Mutational analysis of a nanobody designed against SdhE

The target is the FAD assembly factor SdhE from Elstera: MTDDLTTRRKRILFQARHRGTKEADLLIGRFVEAHLDGFSVAELDALEAVMAEQDLDLVAWIIGGVTPPEASNTPMLARIIAHHRAA

The starting nanobody is: QVQLQESGGGLVQAGGSLRLSCAVSGSISSLYLTDWYRQAPGKQRELVASLFRNGNTFYADSVKGRFTITRDNAKNTVYLQMNSLKPEDTAVYYCHAERLPRGGGSPPDKYWGQGTQVTVSS

Structure prediction before any mutation:
């Protein structure tokens, strides 16, 4: 059974662009804009788990060079970091 | 563990209102995200409304301006106020909730209610 993911994707995009931290908005928003429409349910779950982290932690991990702790060091976070570095 | 139980569904004429309740067993404050979904006959289940722990809300375009999601932490309950109901709002409505992920590789704990039927007659 599959859900209609249209509204969930819209929610994710809105949340990615309106985090309230300029750096986090740019980092997360750019990745989400580039990839969201192609994501499976499992990928949406993983993305939302990363988006649940604190903005300061995300900025430190993505642009600050700080190694994420094991509990936060997920394949989805690694994809976001790689996306940033390729830009 | 968290259990969710919906109530407040029923039959209502178009233009009417209903308020759905979702009673949360366990601590509502531990939930990162509380949602209402709905599934009409022959259709896929769709997100209707979301309430994040920080108070932010999000609504499907089809219900924006008519539905309002709220929570009452003292009563451990999430509500969906549905105004100006239309026949196309007829569906089973499900309460859904997520906790923050416990570990980076683990999917979030997700909880679903059993659903409550809303029928809007023309």
């Amino acid at each position: 059974m599959t859900d209609d993911l249209t509204t969930r994707r819209k929610r994710i995009l809105f949340q990615a662009r309106h985090r309230g931290t300029k750096e986090a908005d740019l980092l997360i928003g750019r990745f989400v804009e580039a990839h969201l429409d192609g994501f499976s349910v499992a990928e949406l779950d993983a993305l939302e788990a990363v988006m649940a982290e604190q903005d300061l932690d995300l900025v430190a991990w993505i642009i600050g060079g700080v190694t994420p702790p094991e509990a936060s060091n997920t394949p989805m976070l690694a994809r976001i970091i790689a996306h940033h570095r390729a830009a | 563990q968290v259990q969710l139980q919906e109530s407040g569904g029923g039959l209502v004429q178009a233009g009417g209102s209903l308020r759905l309740s979702c009673a949360v067993s366990g601590s509502i404050s531990s939930l990162y995200l509380t949602d209402w979904y709905r599934q009409a006959p022959g259709k896929q289940r769709e997100l209707v409304a979301s309430l994040f722990r920080n108070g932010n809300t999000f609504y499907a375009d089809s219900v924006k301006g008519r539905f309002t999601i709220t929570r009452d932490n003292a009563k451990n309950t999430v509500y969906l106020q549905m105004n100006s109901l239309k026949p196309e709002d007829t569906a089973v409505y499900y309460c859904h909730a997520e906790r923050l992920p416990r570990g980076g590789g683990s999917p979030p704990d997700k909880y679903w209610g059993q659903g409550t039927q809303v029928t809007v007659s023309s």

The site includes an acidic N-terminus (target D3, D4), a basic helix and its adjoining loop (K10, R11, F14, Q15, H18, R19), and a patch of carboxylates and alanines (D45, E48, A49, A52, E53). Numbering is sequential along each chain, and residues belong to the nanobody unless assigned to the target. All structures and outcomes are computational predictions, unconfirmed by experiment. Each round mutates the best design so far, called the parent sequence, and is compared with it.

1. S50N/F58I/P101V alters three contacts: in CDR2, S50 hydrogen-bonds to target R11 and F58 lies across target T7, K10, R11 and F14, while P101 in CDR3 meets target A49. The variant ranks far worse. No reliable complex is predicted, and the loss cannot be assigned to one mutation.

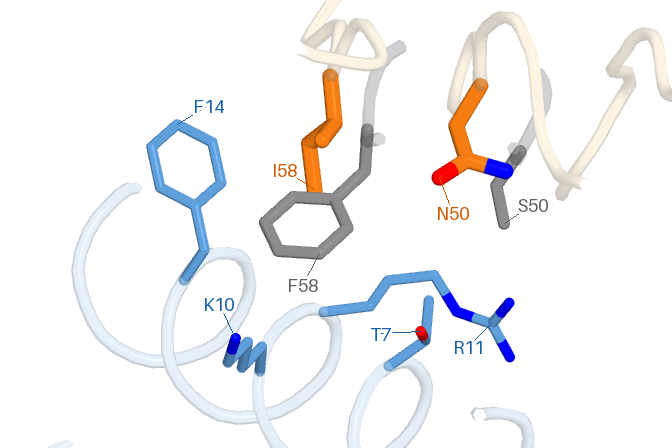
F58I and S50N beside target T7, K10, R11 and F14, with old side chains gray, new ones orange and target residues blue. Only one of the repeated predictions is pictured each time, with dashes for its possible hydrogen bonds; only those that persist from model to model count as bonds in the text.

2. S50T/F58M/K110Y changes the same CDR2 pair and CDR3's K110, which forms a salt bridge with target D45 near the like-charged target R8. This also ranks far worse, with no dependable binding mode. The shared positions suggest that the fit around target R11 is sensitive.

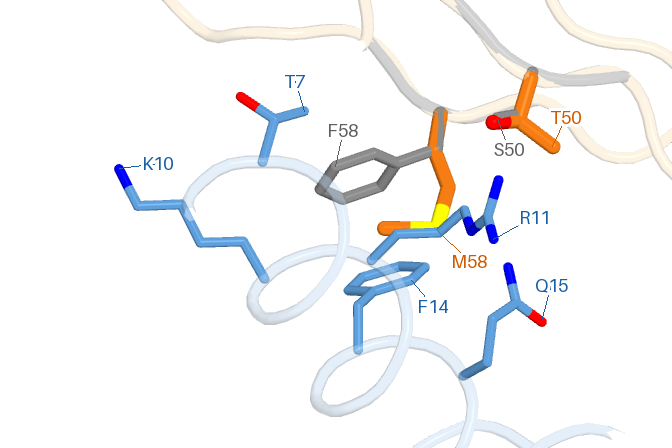
F58M and S50T, overlaid on the parent pose, with target T7, K10, R11, F14 and Q15.

3. T34V/P108A replaces a CDR1 threonine lacking stable contacts and a CDR3 proline that grazes target D45. The design ranks better and becomes the parent sequence. Neither new residue holds a contact, and framework E46 approaches the like-charged target D4, so the contacts do not explain the gain.

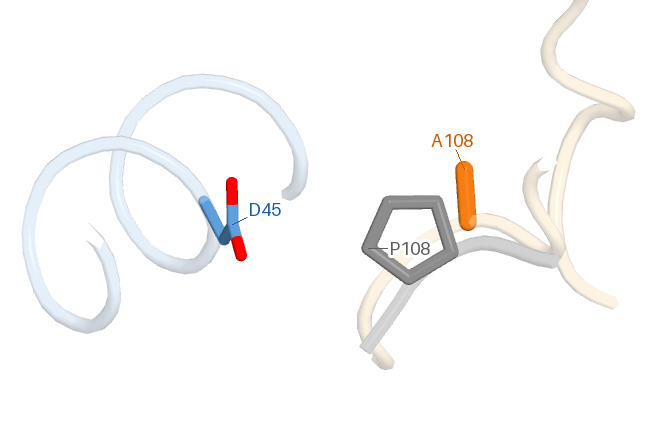
P108A beside target D45.

4. F58L/L100V/P107Y changes the ring lying across the basic helix and two CDR3 residues that brush target A52 and A49, respectively. It ranks far worse and cannot be placed reliably. Losing F58 is common to every setback so far, suggesting that aliphatic chains cannot replace its broad face.

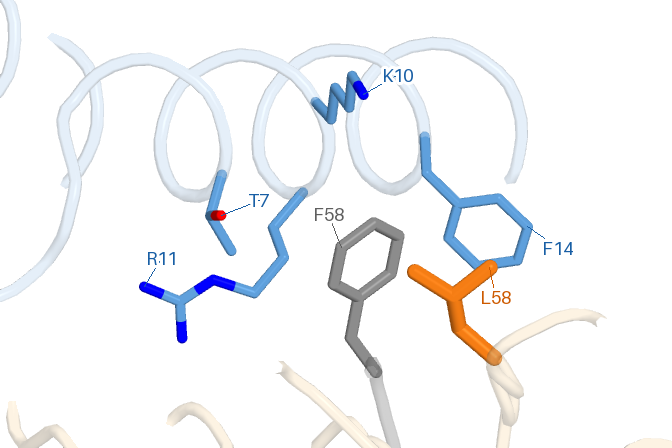
F58L with target T7, K10, R11 and F14.

5. F52W/L100I enlarges a CDR2 ring resting on target R11 and Q15 and reshapes the leucine near target A52. The ranking is far worse. W52 keeps both partners and I100 settles against target A52, but framework A60 leaves target T7. The larger indole may shift the fit, though the contacts explain little.

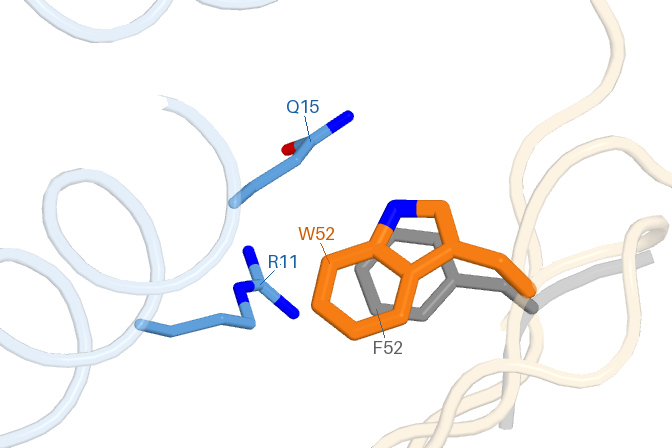
F52W against target R11 and Q15.

6. L33V/F52I/G103T removes that same ring and changes two marginal contacts, CDR1's L33 by target R11 and CDR3's G103 by target A71 and S72. This combination ranks far worse, yielding no credible complex. Together with round 5, it hints that position 52 suits phenylalanine's size and shape.

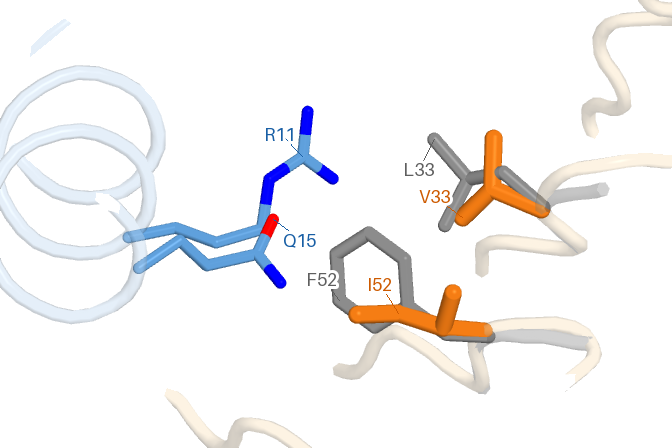
F52I and L33V, overlaid on the parent pose, with target R11 and Q15.

7. In CDR3, E98L/P101R replaces a glutamate close to target E48 and a proline that now lacks a stable contact. The result ranks better and is carried forward. L98 rests against target E48 and A52. R101 lies along target A49, A52 and E53, forms a salt bridge with the last, and hydrogen-bonds to the target backbone at A52 and A71. Relieved repulsion and added charge pairing probably both suit this acidic patch.

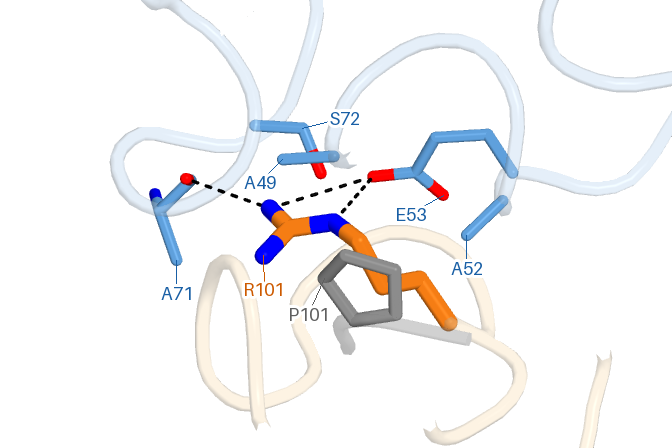
P101R with target A49, A52, E53, A71 and S72, the old binder overlaid on the new pose.

8. L33M/G104P/K110F changes a leucine skimming target R11 and E48, a glycine whose backbone hydrogen-bonds to target S72, and the lysine paired with target D45. It ranks about the same, so the parent sequence stays. M33 contacts target R11 and F110 target D45, but P104 only grazes target A71, and G103 loses a hydrogen bond to target E53. Gains and losses may cancel.

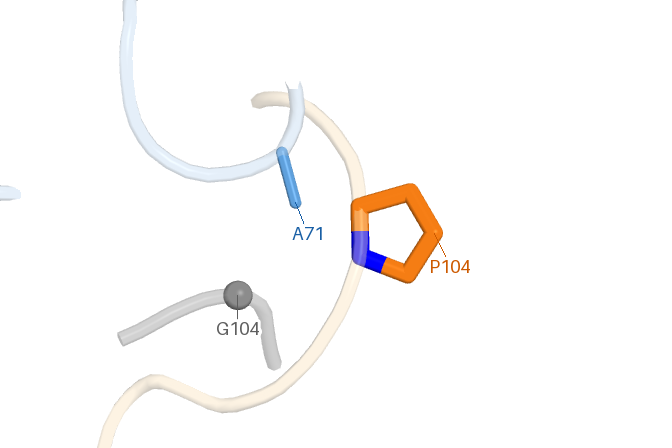
G104P near target A71, the old binder overlaid on the new pose.

9. T57I/P107G mutates a CDR2 threonine at the edge of target F14 and a proline without a steady partner. The ranking is essentially unchanged, and the pair is not kept. Both new residues make only glancing contacts, consistent with peripheral roles.

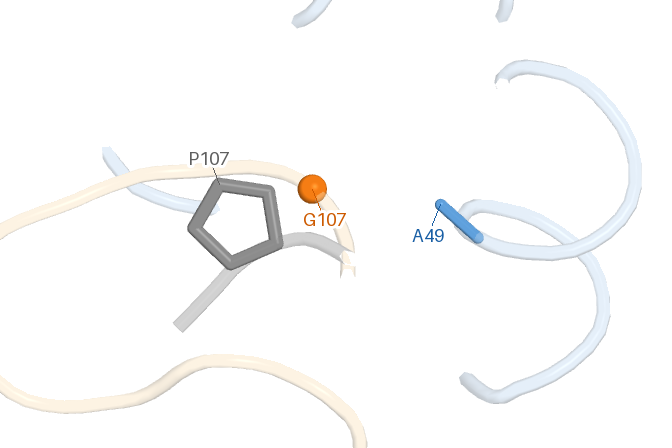
P107G near target A49.

10. N56D/K110Y alters the lysine paired with target D45 and CDR2's N56, which touches target F14 and hydrogen-bonds to target Q15 and the target H18 backbone. The variant ranks far worse. Y110 lies against target D45 and bonds to its backbone, whereas D56 disengages. Aspartate lacks the amide's hydrogen-bond donor, a plausible cause, although tyrosine may contribute.

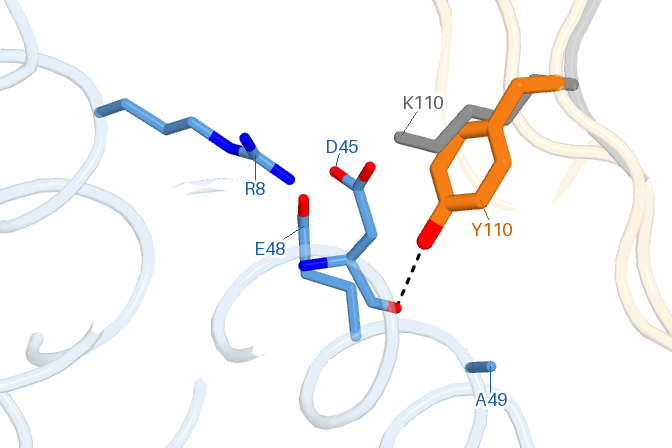
K110Y among target R8, D45, E48 and A49.

11. F52L/N56E/F58I changes three CDR2 residues that together cover the target from T7 to H18. It ranks far worse. All three still touch target F14, but position 56 loses its hydrogen bonds, I58 misses target T7 and K10, and S50 no longer bonds to target R11. Greasy contact alone seems insufficient here.

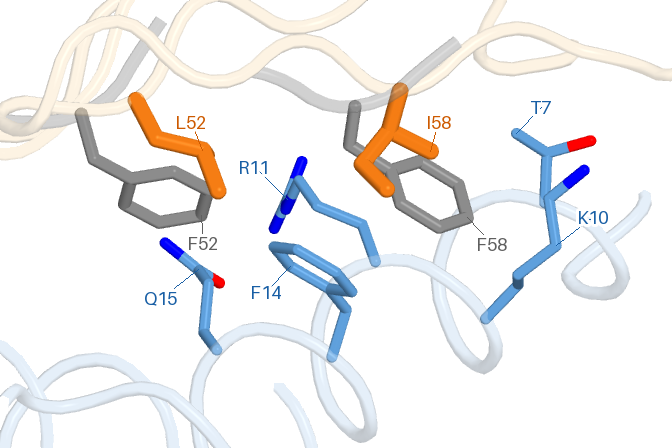
F58I and F52L with target T7, K10, R11, F14 and Q15.

12. L33M/P107G/K110F revisits the leucine skimming target R11, the unengaged proline and the lysine near target R8 and D45. Ranking better, it becomes the parent sequence. M33 presses against target R11, F110 covers target D45 and E48, G107 has no steady partner, and Y32 gains a hydrogen bond to target Q15. Added packing and less repulsion from target R8 may outweigh the lost salt bridge. Given round 8, the benefit appears to depend on glycine at 104, 107 or both.

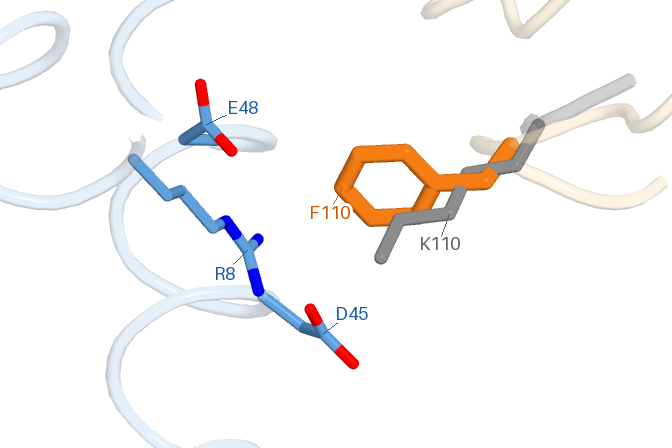
K110F with target R8, D45 and E48.

13. N54S/N56D replaces two CDR2 amides, the first bonded to the target R19 backbone and the second to target Q15 and H18. The design ranks worse. Neither replacement keeps a stable contact, supporting the inference that these asparagines secure the end of the helix.

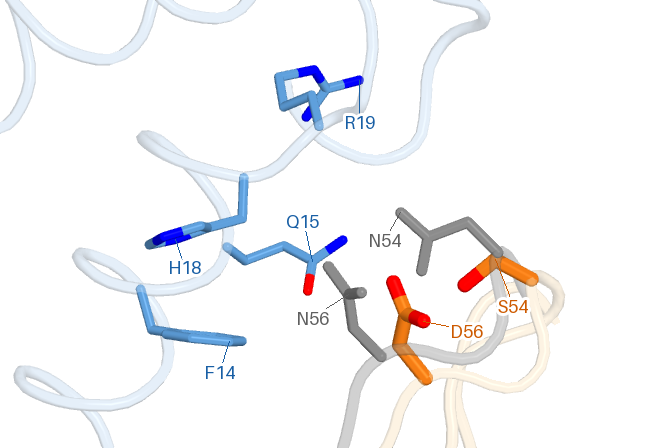
N56D and N54S with target F14, Q15, H18 and R19.

14. D35S/R101K alters two salt bridges, from CDR1's D35 to target R11 and from R101 to target E53. It ranks level with the parent sequence, which is retained. S35 hydrogen-bonds to target R11, while K101 keeps the packing and the backbone bond to target A52. These contacts apparently suffice without the bridges.

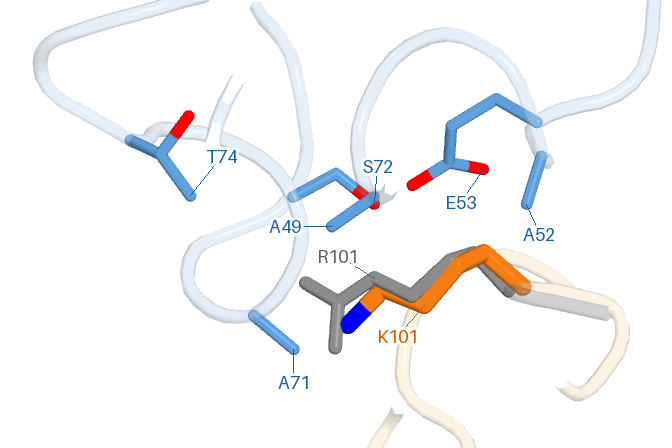
R101K with target A49, A52, E53, A71, S72 and T74.

15. M33L/N54D/R101P reverts the methionine on target R11 and the arginine on target A52 and E53, and puts an acid in place of the amide bonded to target R19. This ranks far worse, without a trustworthy pose. Proline cannot donate a backbone hydrogen bond as arginine and lysine can, which may be part of the cost.

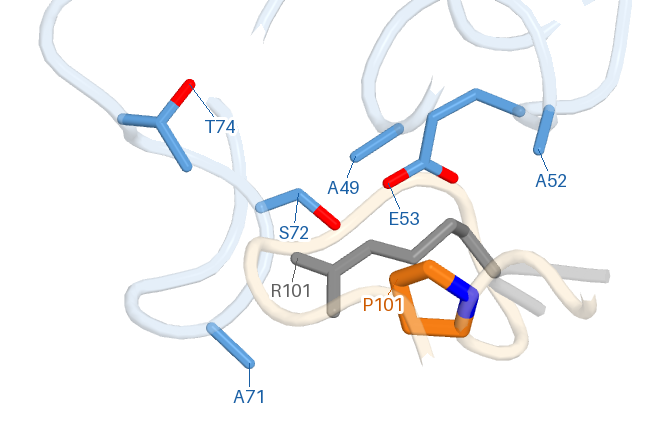
R101P, overlaid on the parent pose, with target A49, A52, E53, A71, S72 and T74.

16. Y32D/T57S changes the threonine bordering target F14 and a CDR1 tyrosine that hydrogen-bonds to target Q15, R19 and the M51 backbone while resting on target M51 and A52. The pair ranks far worse, and no convincing complex emerges. Aspartate is probably too short and too charged to span both target segments.

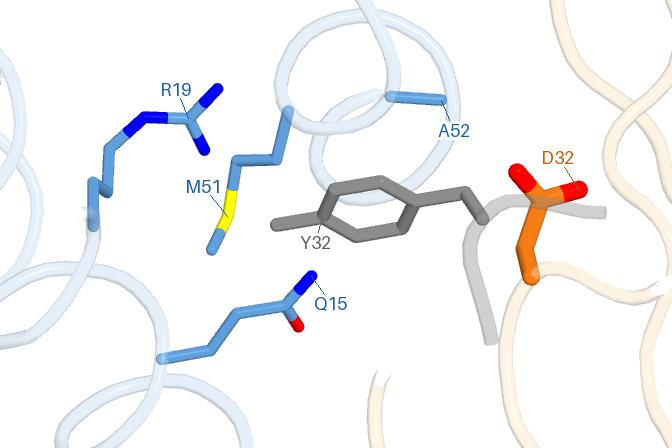
Y32D with target Q15, R19, M51 and A52.

17. D35P/G104S replaces the aspartate paired with target R11 and a glycine brushing target A71 and S72. The ranking is far worse, with the binding mode unresolved. Since serine is tolerated at 35, proline may distort the strand or remove a needed polar contact, although G104S could also matter.

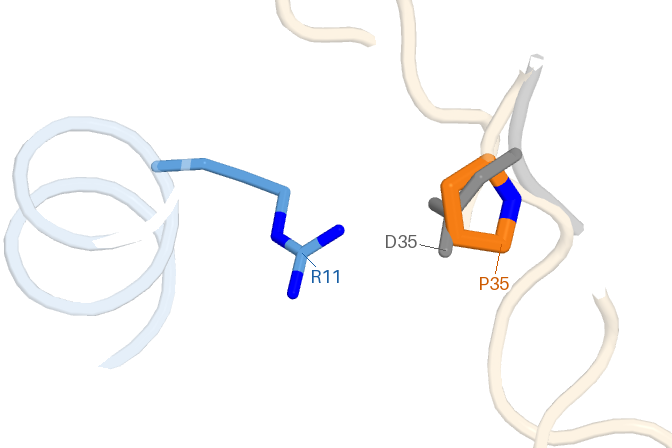
D35P, overlaid on the parent pose, with target R11.

The best design comes from round 12, carries L33M/T34V/E98L/P101R/P107G/P108A/K110F, and ranks far better than the start, with a confidently predicted interface: QVQLQESGGGLVQAGGSLRLSCAVSGSISSLYMVDWYRQAPGKQRELVASLFRNGNTFYADSVKGRFTITRDNAKNTVYLQMNSLKPEDTAVYYCHALRLRRGGGSGADFYWGQGTQVTVSS

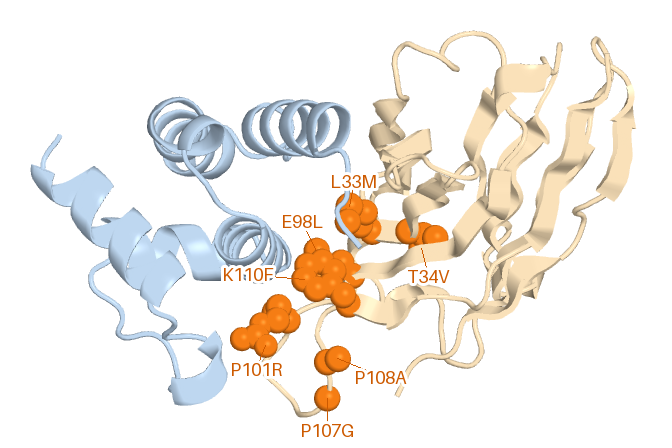
The final complex, with the target pale blue, the nanobody pale orange and side chains that differ from the start as orange spheres.

Along the target's basic helix, the predictions favor phenylalanines at nanobody positions 52 and 58, with target R11 further enclosed by M33, a small S50 and a hydrogen-bond acceptor at 35. Asparagines at 54 and 56 hold the adjoining loop, and Y32 links this region to target M51 and A52. Framework Q44, R45, L47 and D61 engage the target's N-terminus and first helix, but remain untested.

At the acidic patch, the predictions favor hydrophobic L98 and F110 and a long basic residue at 101, in a CDR3 with glycines at 104 and 107. Packing and hydrogen bonds appear to matter more than the salt bridges tested. Designs rank worse when they replace either CDR2 phenylalanine, place acids at 32, 54 or 56, or introduce proline at 35 or 101. Because every round combines mutations, these preferences for single positions remain inferences.